# Substitutions in a minibinder against a GreA/GreB family elongation factor

The target was a GreA/GreB family elongation factor from Paenibacillus. Its site combined helix and strand surfaces with neighboring loops, presenting hydrophobic side chains, exposed backbone and charged groups to an 81-residue minibinder. All structures and binding effects described here were computed, and none was measured.

Target sequence: MSHSLHAAAVREEWIRQLLYFDENRYTLMEKLQAYALPERLEMEQLLIRYEQTLEELVAAAEETPPSVVLVGSRVMIRFEDTLDQERFVIALPDGGSLESGSISCLSPVGRALLLSRPGDKVKIRTPEERYEVTVLEHEFAPAVRLPRPIRRTV

Starting binder sequence: LLKLLKKMLLTMDTKDVLAMALHLRDLFDEGSDIYNELDKLIKTIEEEIDVDEEEFYEGAEDVTYKFMEENPEFAEAVKEQ

Modelled complex:
């Protein structure tokens, strides 16, 4: 595949994501209303910054892979309390499956990792616990992962 | 089961984990160890999720069975309880 065709495919994925957020604005805001105010505000701000980042990437027409974690990124992290390492693929809000290793970008891990970079120390907050993780590796692989693997999962 | 649900708090939308925990609690006898642990988890989650438990519970069965259908490891863990 030529360098230009790969860059075009990546750019198309970012445009698809922008369309997703635009088409699902009300549904996403409704999901966020279930959260307590501090978390809700943080999540709203994150989505705004994520969309702005996508717009900038699309406008810049960059040929290099993005340096930050996006939806579609495969990310390796290390939990600093146990030193356990985990690998996740970040998915759109309606996605996620224990079998596939994909997680919703609105999940505690997903939203904490969005827009992070390899080497970053990131705090993850769940209702039960607080974690600190280090982002070890990042690979943006926008392959043909369906947001909802409807017919393939049993 | 509880171990899986706690890991799911990291990787799934918290409201979906709450819905599943509510449904699963109803499947076990009140006073059993698993019931009490699920109840504890639910109360912890509800500190961060602002929903009417009874209204939210009405949809929880469908979310739970859909998730179990898509995730055999989770479904097996539920059966082992």
């Amino acid at each position: 595949m030529s360098h230009s065709l790969h860059a075009a495919a990546v750019r198309e994925e970012w445009i698809r994501q922008l369309l997703y957020f635009d088409e699902n604005r009300y549904t996403l805001m409704e999901k966020l209303q279930a959260y307590a105010l501090p978390e809700r505000l943080e999540m709203e701000q994150l989505l705004i910054r994520y969309e702005q980042t996508l717009e900038e990437l699309v406008a810049a027409a960059e040929e290099t892979p993005p340096s930050v974690v996006l939806v579609g990124s495969r990310v390796m992290i290390r939990f600093e309390d146990t030193l356990d390492q985990e690998r996740f693929v970040i998915a759109l809000p309606d996605g996620g499956s224990l079998e596939s290793g994909s997680i919703s970008c609105l999940s505690p891990v997903g939203r904490a990792l969005l827009l992070s970079r390899p080497g970053d120390k990131v705090k993850i907050r769940t209702p039960e616990e607080r974690y600190e993780v280090t982002v070890l590796e990042h690979e943006f692989a926008p392959a043909v992962r369906l947001p909802r693997p409807i017919r393939r999962t049993v | 089961l509880l171990k899986l649900l706690k890991k799911m708090l990291l990787t799934m939308d918290t409201k979906d984990v709450l819905a599943m925990a509510l449904h699963l609690r109803d499947l076990f006898d009140e006073g059993s160890d698993i019931y009490n642990e699920l109840d504890k988890l639910i109360k912890t989650i509800e500190e961060e999720i602002d929903v009417d438990e009874e209204e939210f519970y009405e949809g929880a069965e469908d979310v739970t069975y859909k998730f179990m259908e898509e995730n055999p490891e989770f479904a097996e863990a539920v059966k082992e309880q």

Substitutions always refer to the binder. Each candidate was made from, and compared with, the best design so far.

## 1. L10I and I45L

Binder L10, in helix 1, lay against target F79, V109, T126 and Y131 and shared a backbone hydrogen bond with V109. I45, in helix 3, touched target P127. The candidate ranked lower. No reliable pose emerged, leaving the cause unclear.

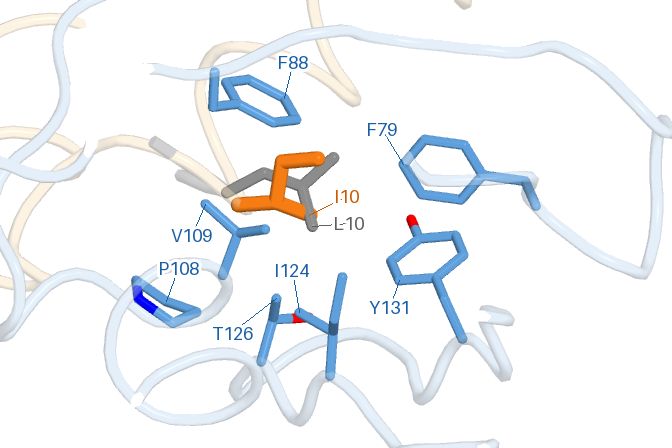
L10I near target F79, V109 and Y131, with the old side chain gray, the new one orange and target residues blue. Here and below, any dashes link polar atoms that lie close in one sampled model; the text counts only contacts that most of the models share.

## 2. L10S

Serine replaced the leucine that rested on target F79, V109, T126 and Y131. The change was predicted to be harmless, though no improvement. S10 kept the backbone bond to target V109 and added a hydrogen bond to Y131, which may have offset the lost packing.

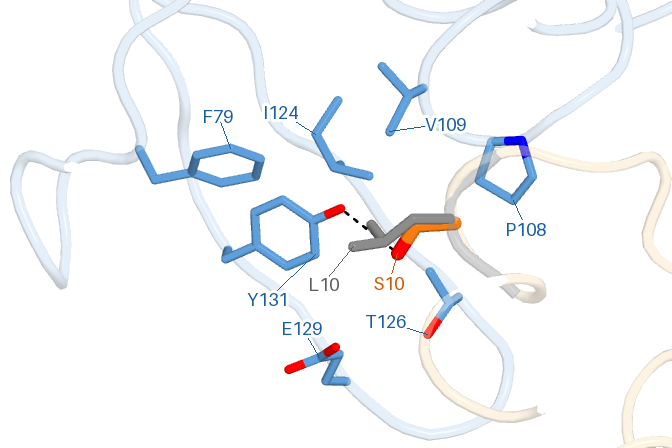
L10S with target F79, V109 and Y131.

## 3. P72K

Binder P72, in helix 5, had no lasting contact with the target. Predicted affinity was essentially unchanged. Lysine also stayed clear of the interface, and the starting design was retained.

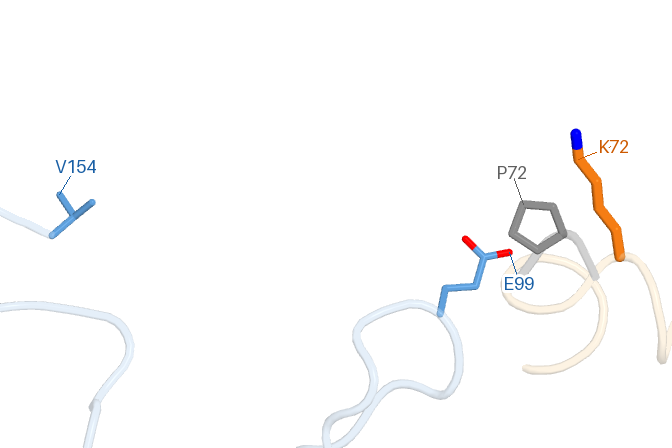
P72K with target E99 and V154.

## 4. K7R and T44K

Binder K7, in helix 1, had no stable partner, while T44, in helix 3, touched target P127 and E128. The pair was computed to be favorable and was carried forward. R7 formed a salt bridge with target E86, and K44 preserved the threonine's contacts. Added positive charge plausibly suited these acidic surroundings, although neither substitution was tested alone.

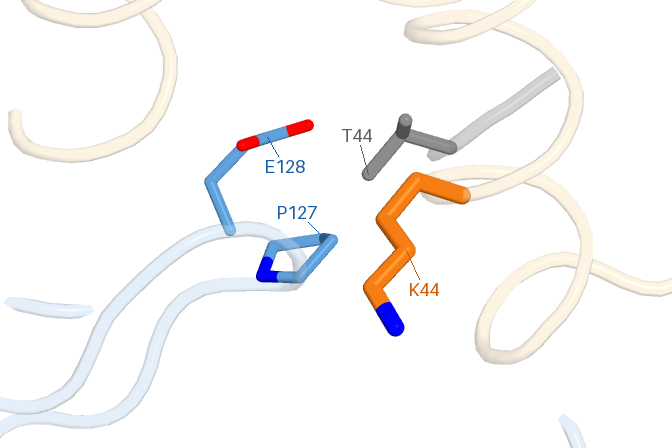
T44K with target P127 and E128.

## 5. D16Q

Binder D16, in helix 2, made no persistent target contact. The glutamine variant was expected to be a weaker binder. Q16 found no partner either, but binder D13 traded its hydrogen bond to target S104 for one to Y35, and binder V51 left target A34. The effect was probably indirect.

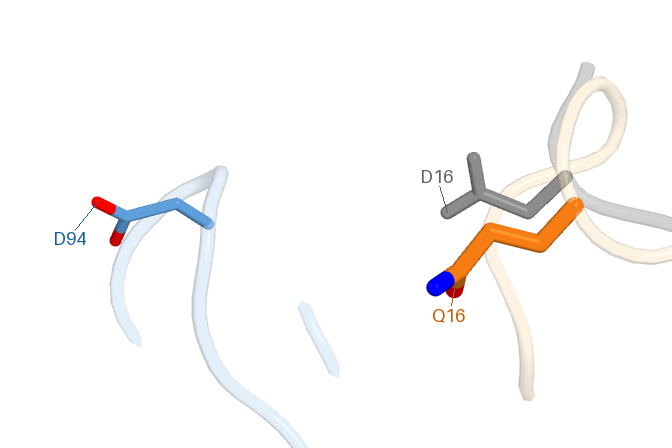
D16Q with target D94.

## 6. E47L and E48G

In helix 3, binder E47 grazed target A36. E48 shared a backbone hydrogen bond with A36, touched P127 and the like-charged E39, and formed a salt bridge with R111. Predicted affinity was much lower. The complex could not be modelled reliably; glycine may have loosened the helix end, but E47L could also have contributed.

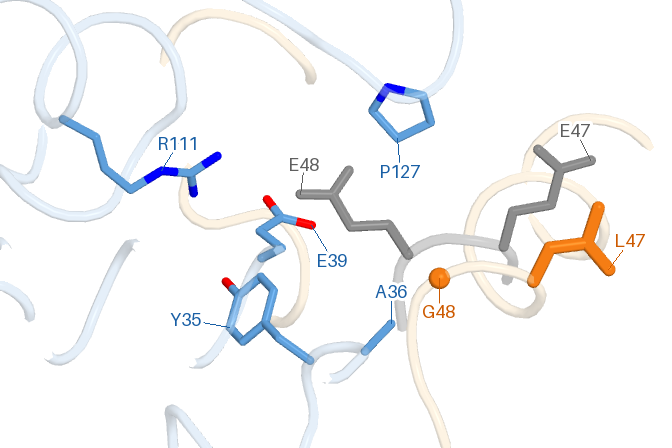
E48G and E47L with target A36, E39, R111 and P127.

## 7. T14V and I49M

Binder T14, in helix 2, touched target Y35 and made a backbone hydrogen bond with it. Loop residue I49 lay against target A34 and Y35. Together the substitutions were predicted to be harmful. V14 kept the packing without the bond, and M49 reached only A34, suggesting that a looser hold on Y35 was the cost.

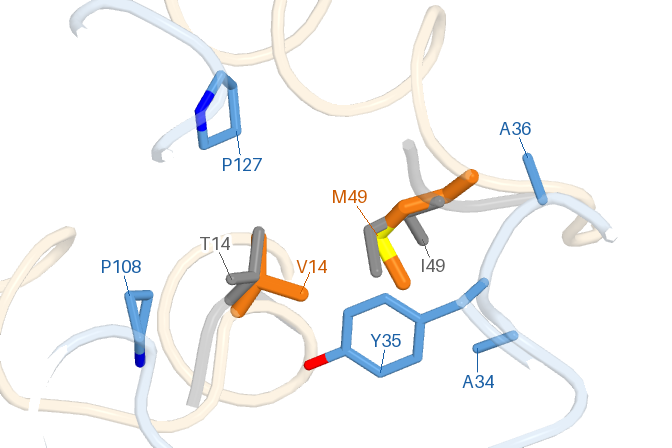
T14V and I49M with target A34 and Y35.

## 8. E48A and F67H

Binder E48 contacted target A36, E39, R111 and P127, and F67, in helix 4, rested on target L98. This candidate ranked lower. A48 retained the A36 backbone bond and P127 contact but lost E39 and the R111 salt bridge, while H67 disengaged. Either substitution could have been responsible.

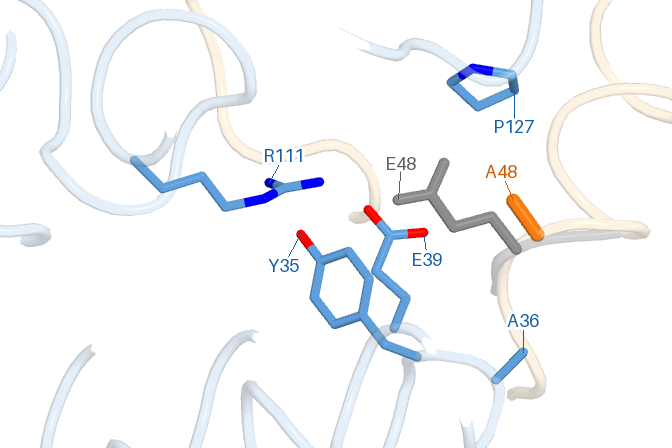
E48A with target A36, E39, R111 and P127.

## 9. L9Y and E48M

Binder L9, in helix 1, touched target P127, and E48 had the contacts just described. The combination was computed to be unfavorable. Y9 left P127 for target T126, E128 and Y131, hydrogen-bonding to the last, while M48 kept only A36 and P127. The new contacts apparently did not repay those surrendered.

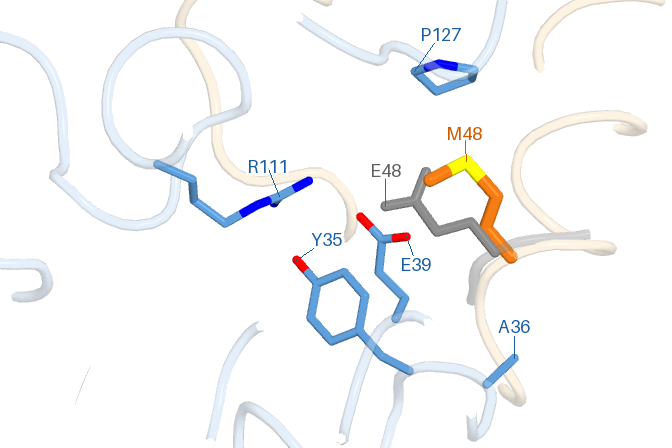
E48M with target A36, E39, R111 and P127.

## 10. K15Q

Binder K15, in helix 2, lay against target K31, bringing like charges together. With glutamine, predicted affinity was higher, and this became the best design so far. Q15 hydrogen-bonded to the backbone of target K31 and packed against K31, A34 and Y35. A neutral amide probably relieved repulsion while satisfying exposed backbone.

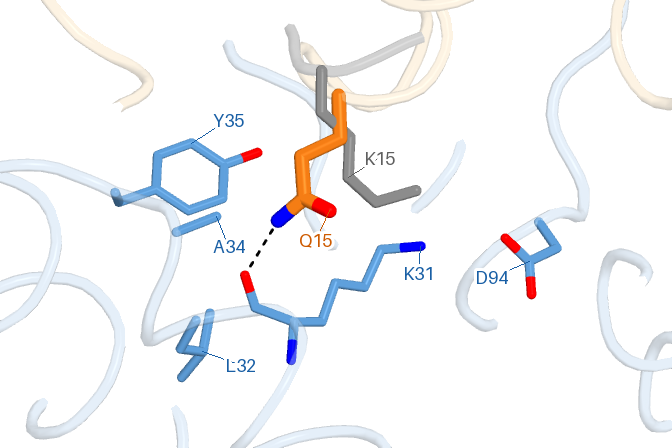
K15Q with target K31, A34 and Y35.

## 11. L9K

Lysine replaced binder L9, which touched target P127. The result was expected to be a far weaker binder. K9 gained a salt bridge with target E128 but abandoned P127, and binder L10 and Q15 lost target T126 and Y35, respectively. An exposed ion pair seemed a poor exchange for nonpolar packing.

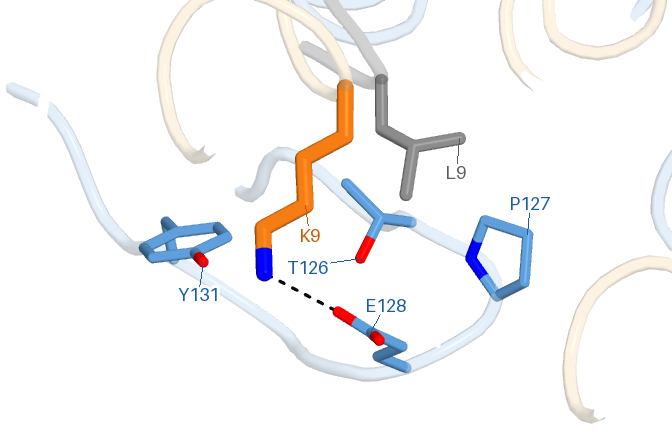
L9K with target P127 and E128.

## 12. D13M and G59H

Binder loop residue D13 formed a salt bridge with target K31 and a hydrogen bond with S104. G59, in helix 4, had no steady partner. The candidate ranked about the same and was not kept. M13 packed against target K31 and L106, and H59 remained unengaged. New backbone bonds, from binder L10 to target S107 and binder T11 to target S104, perhaps compensated for the lost polar contacts.

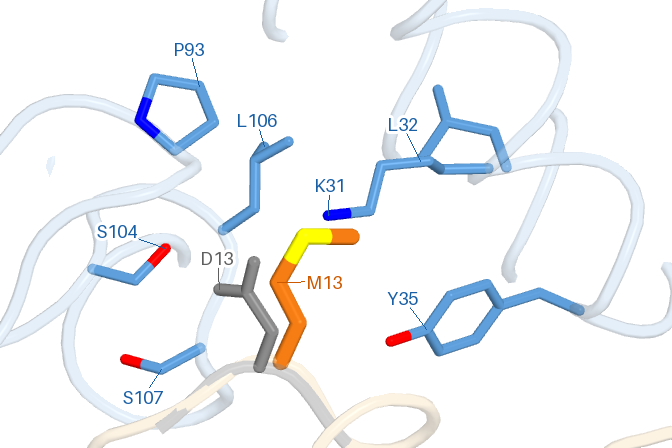
D13M with target K31, S104 and L106.

## 13. M12I and F67I

Binder loop residue M12 brushed target S107 and P108, and F67 touched target L98. These substitutions were predicted to be helpful and were adopted. I12 remained marginal and I67 lost L98, so their own contacts did not explain the gain. Elsewhere, binder K6 formed a salt bridge with target E129, and binder L9 and L10 reached target T126 and F79, respectively, hinting at better seating of helix 1.

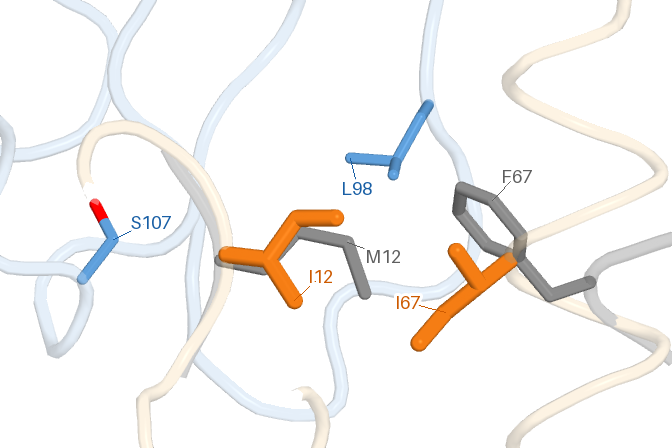
M12I and F67I with target L98 and S107.

## 14. E48F and E70N

Binder E48 now bonded to the backbone of target A36, touched P127 and sat near E39. E70, in helix 4, had no regular contact. The pair was computed to be neutral and was set aside. F48 kept A36 and P127 and packed on E39, while N70 skimmed target G96 and S97. Removing the like charge brought no evident net benefit.

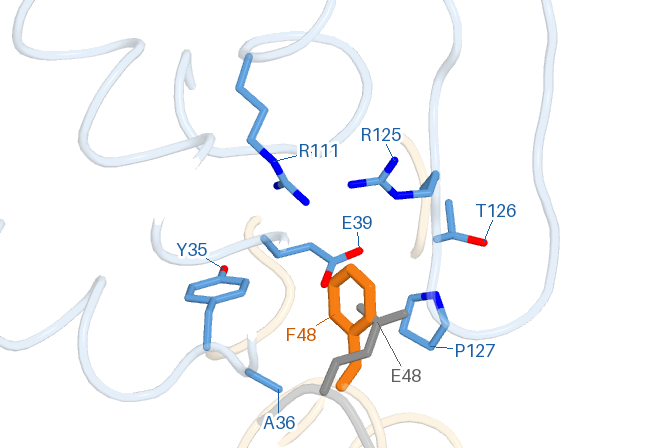
E48F with target A36, E39 and P127.

## 15. L10I and T11I

Binder L10 rested on target F79, V109, T126 and Y131, and its helix 1 neighbor T11 on target F88 and I103. Predicted affinity was lower. I10 kept the V109 backbone bond but lost F79 and T126, whereas I11 added target S97 and L98. Since serine had been tolerated at position 10, isoleucine's branching near the backbone was a likelier problem than lost packing alone.

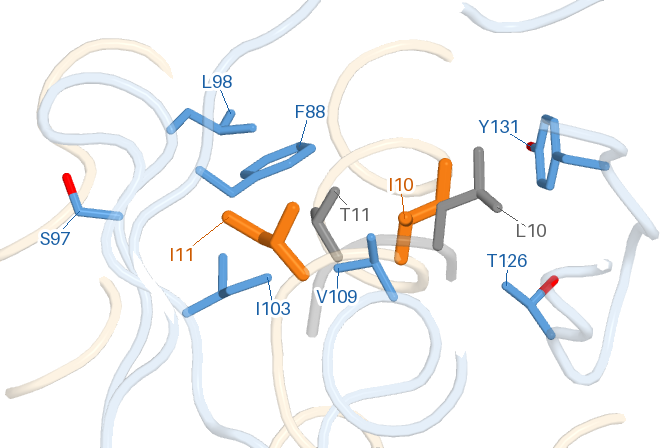
L10I and T11I with target F88, L98, V109 and Y131.

## 16. L9Y and D13S

Binder L9 lay along target T126, P127 and E128, while D13 engaged target K31, S104, L106 and the S107 backbone. The substitutions were predicted to be very harmful. No dependable pose was obtained, so disturbing both neighboring contact patches was only a possible explanation.

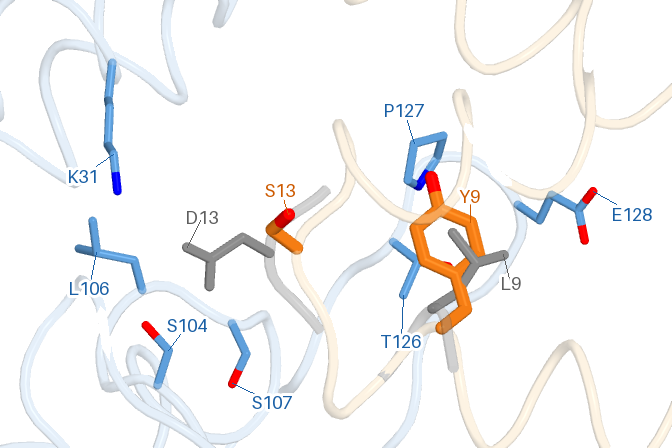
L9Y and D13S with target K31, S104, P127 and E128.

## 17. L41E and E48F

Binder L41, in helix 3, touched target E128, and E48 contacted target A36 and P127 beside E39. The candidate ranked level with the best design so far, which stood. F48 spread over target E39, R125, T126 and P127, but E41 placed a like charge near E128, and binder K6 lost its bridge to target E129. Gains and losses may have cancelled.

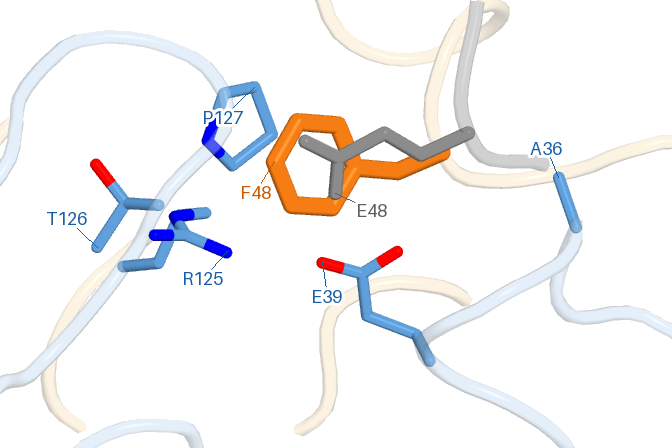
E48F with target E39, R125, T126 and P127.

## 18. T11I and L41E

Binder T11 touched target F88 and I103, and L41 touched target E128. Predicted affinity barely moved, and neither substitution was kept. I11 again extended to target S97 and L98, possibly balancing repulsion between binder E41 and target E128. This tolerance pointed toward L10I as the liability in candidate 15, without isolating it.

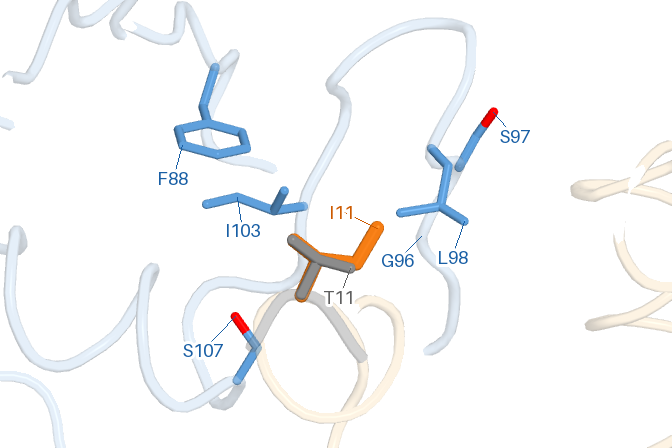
T11I with target F88, S97, L98 and I103.

## 19. R7Q and E48Y

Binder R7 formed a salt bridge with target E86 and lay on F88, while E48 contacted target A36 and P127 near E39. This variant was expected to be a weaker binder. Q7 lost both partners; Y48 kept the A36 bond, packed against target E39, T126 and P127, and hydrogen-bonded to the T126 backbone. Because an aromatic residue had been tolerated at position 48, losing arginine was the likelier cause.

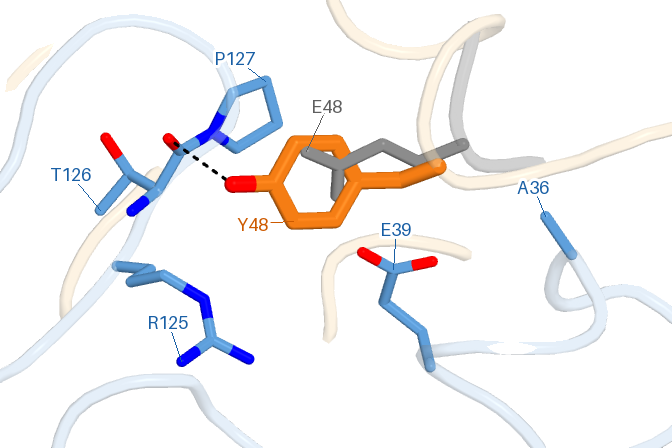
E48Y with target E39, T126 and P127.

## The final design and the target's preferences

The best design overall was candidate 13, carrying K7R, M12I, K15Q, T44K and F67I. It ranked far higher than the start, and its interface was predicted with confidence.

Final binder sequence: LLKLLKRMLLTIDTQDVLAMALHLRDLFDEGSDIYNELDKLIKKIEEEIDVDEEEFYEGAEDVTYKIMEENPEFAEAVKEQ

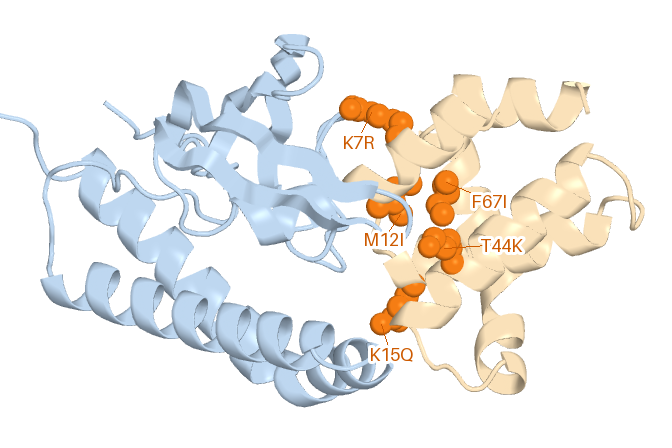
The final complex, with the target pale blue, the binder pale orange and side chains that differ from the start shown as orange spheres.

The predictions favored an interface carried by binder positions 6 to 15, supported by helix 3 and the following loop. They favored leucine at 9 against target T126 to E128, and neutral glutamine at 15 beside target K31. Position 10 bonded to the V109 backbone and accepted leucine or serine. With less direct evidence, they favored arginine at 7 for target E86 and F88, lysine at 44 near E128, and T14 with I49 around Y35.

Position 11 tolerated threonine or isoleucine against target F88 and I103, position 13 aspartate or methionine, and position 48 glutamate or phenylalanine, with its backbone bonded to target A36.

The predictions argued against lysine at 9 or 15 and glutamine at 16. Tyrosine at 9, isoleucine at 10, and glycine or alanine at 48 also fared poorly, though only in paired substitutions. Added contacts alone did not ensure higher predicted affinity, particularly when existing packing was displaced.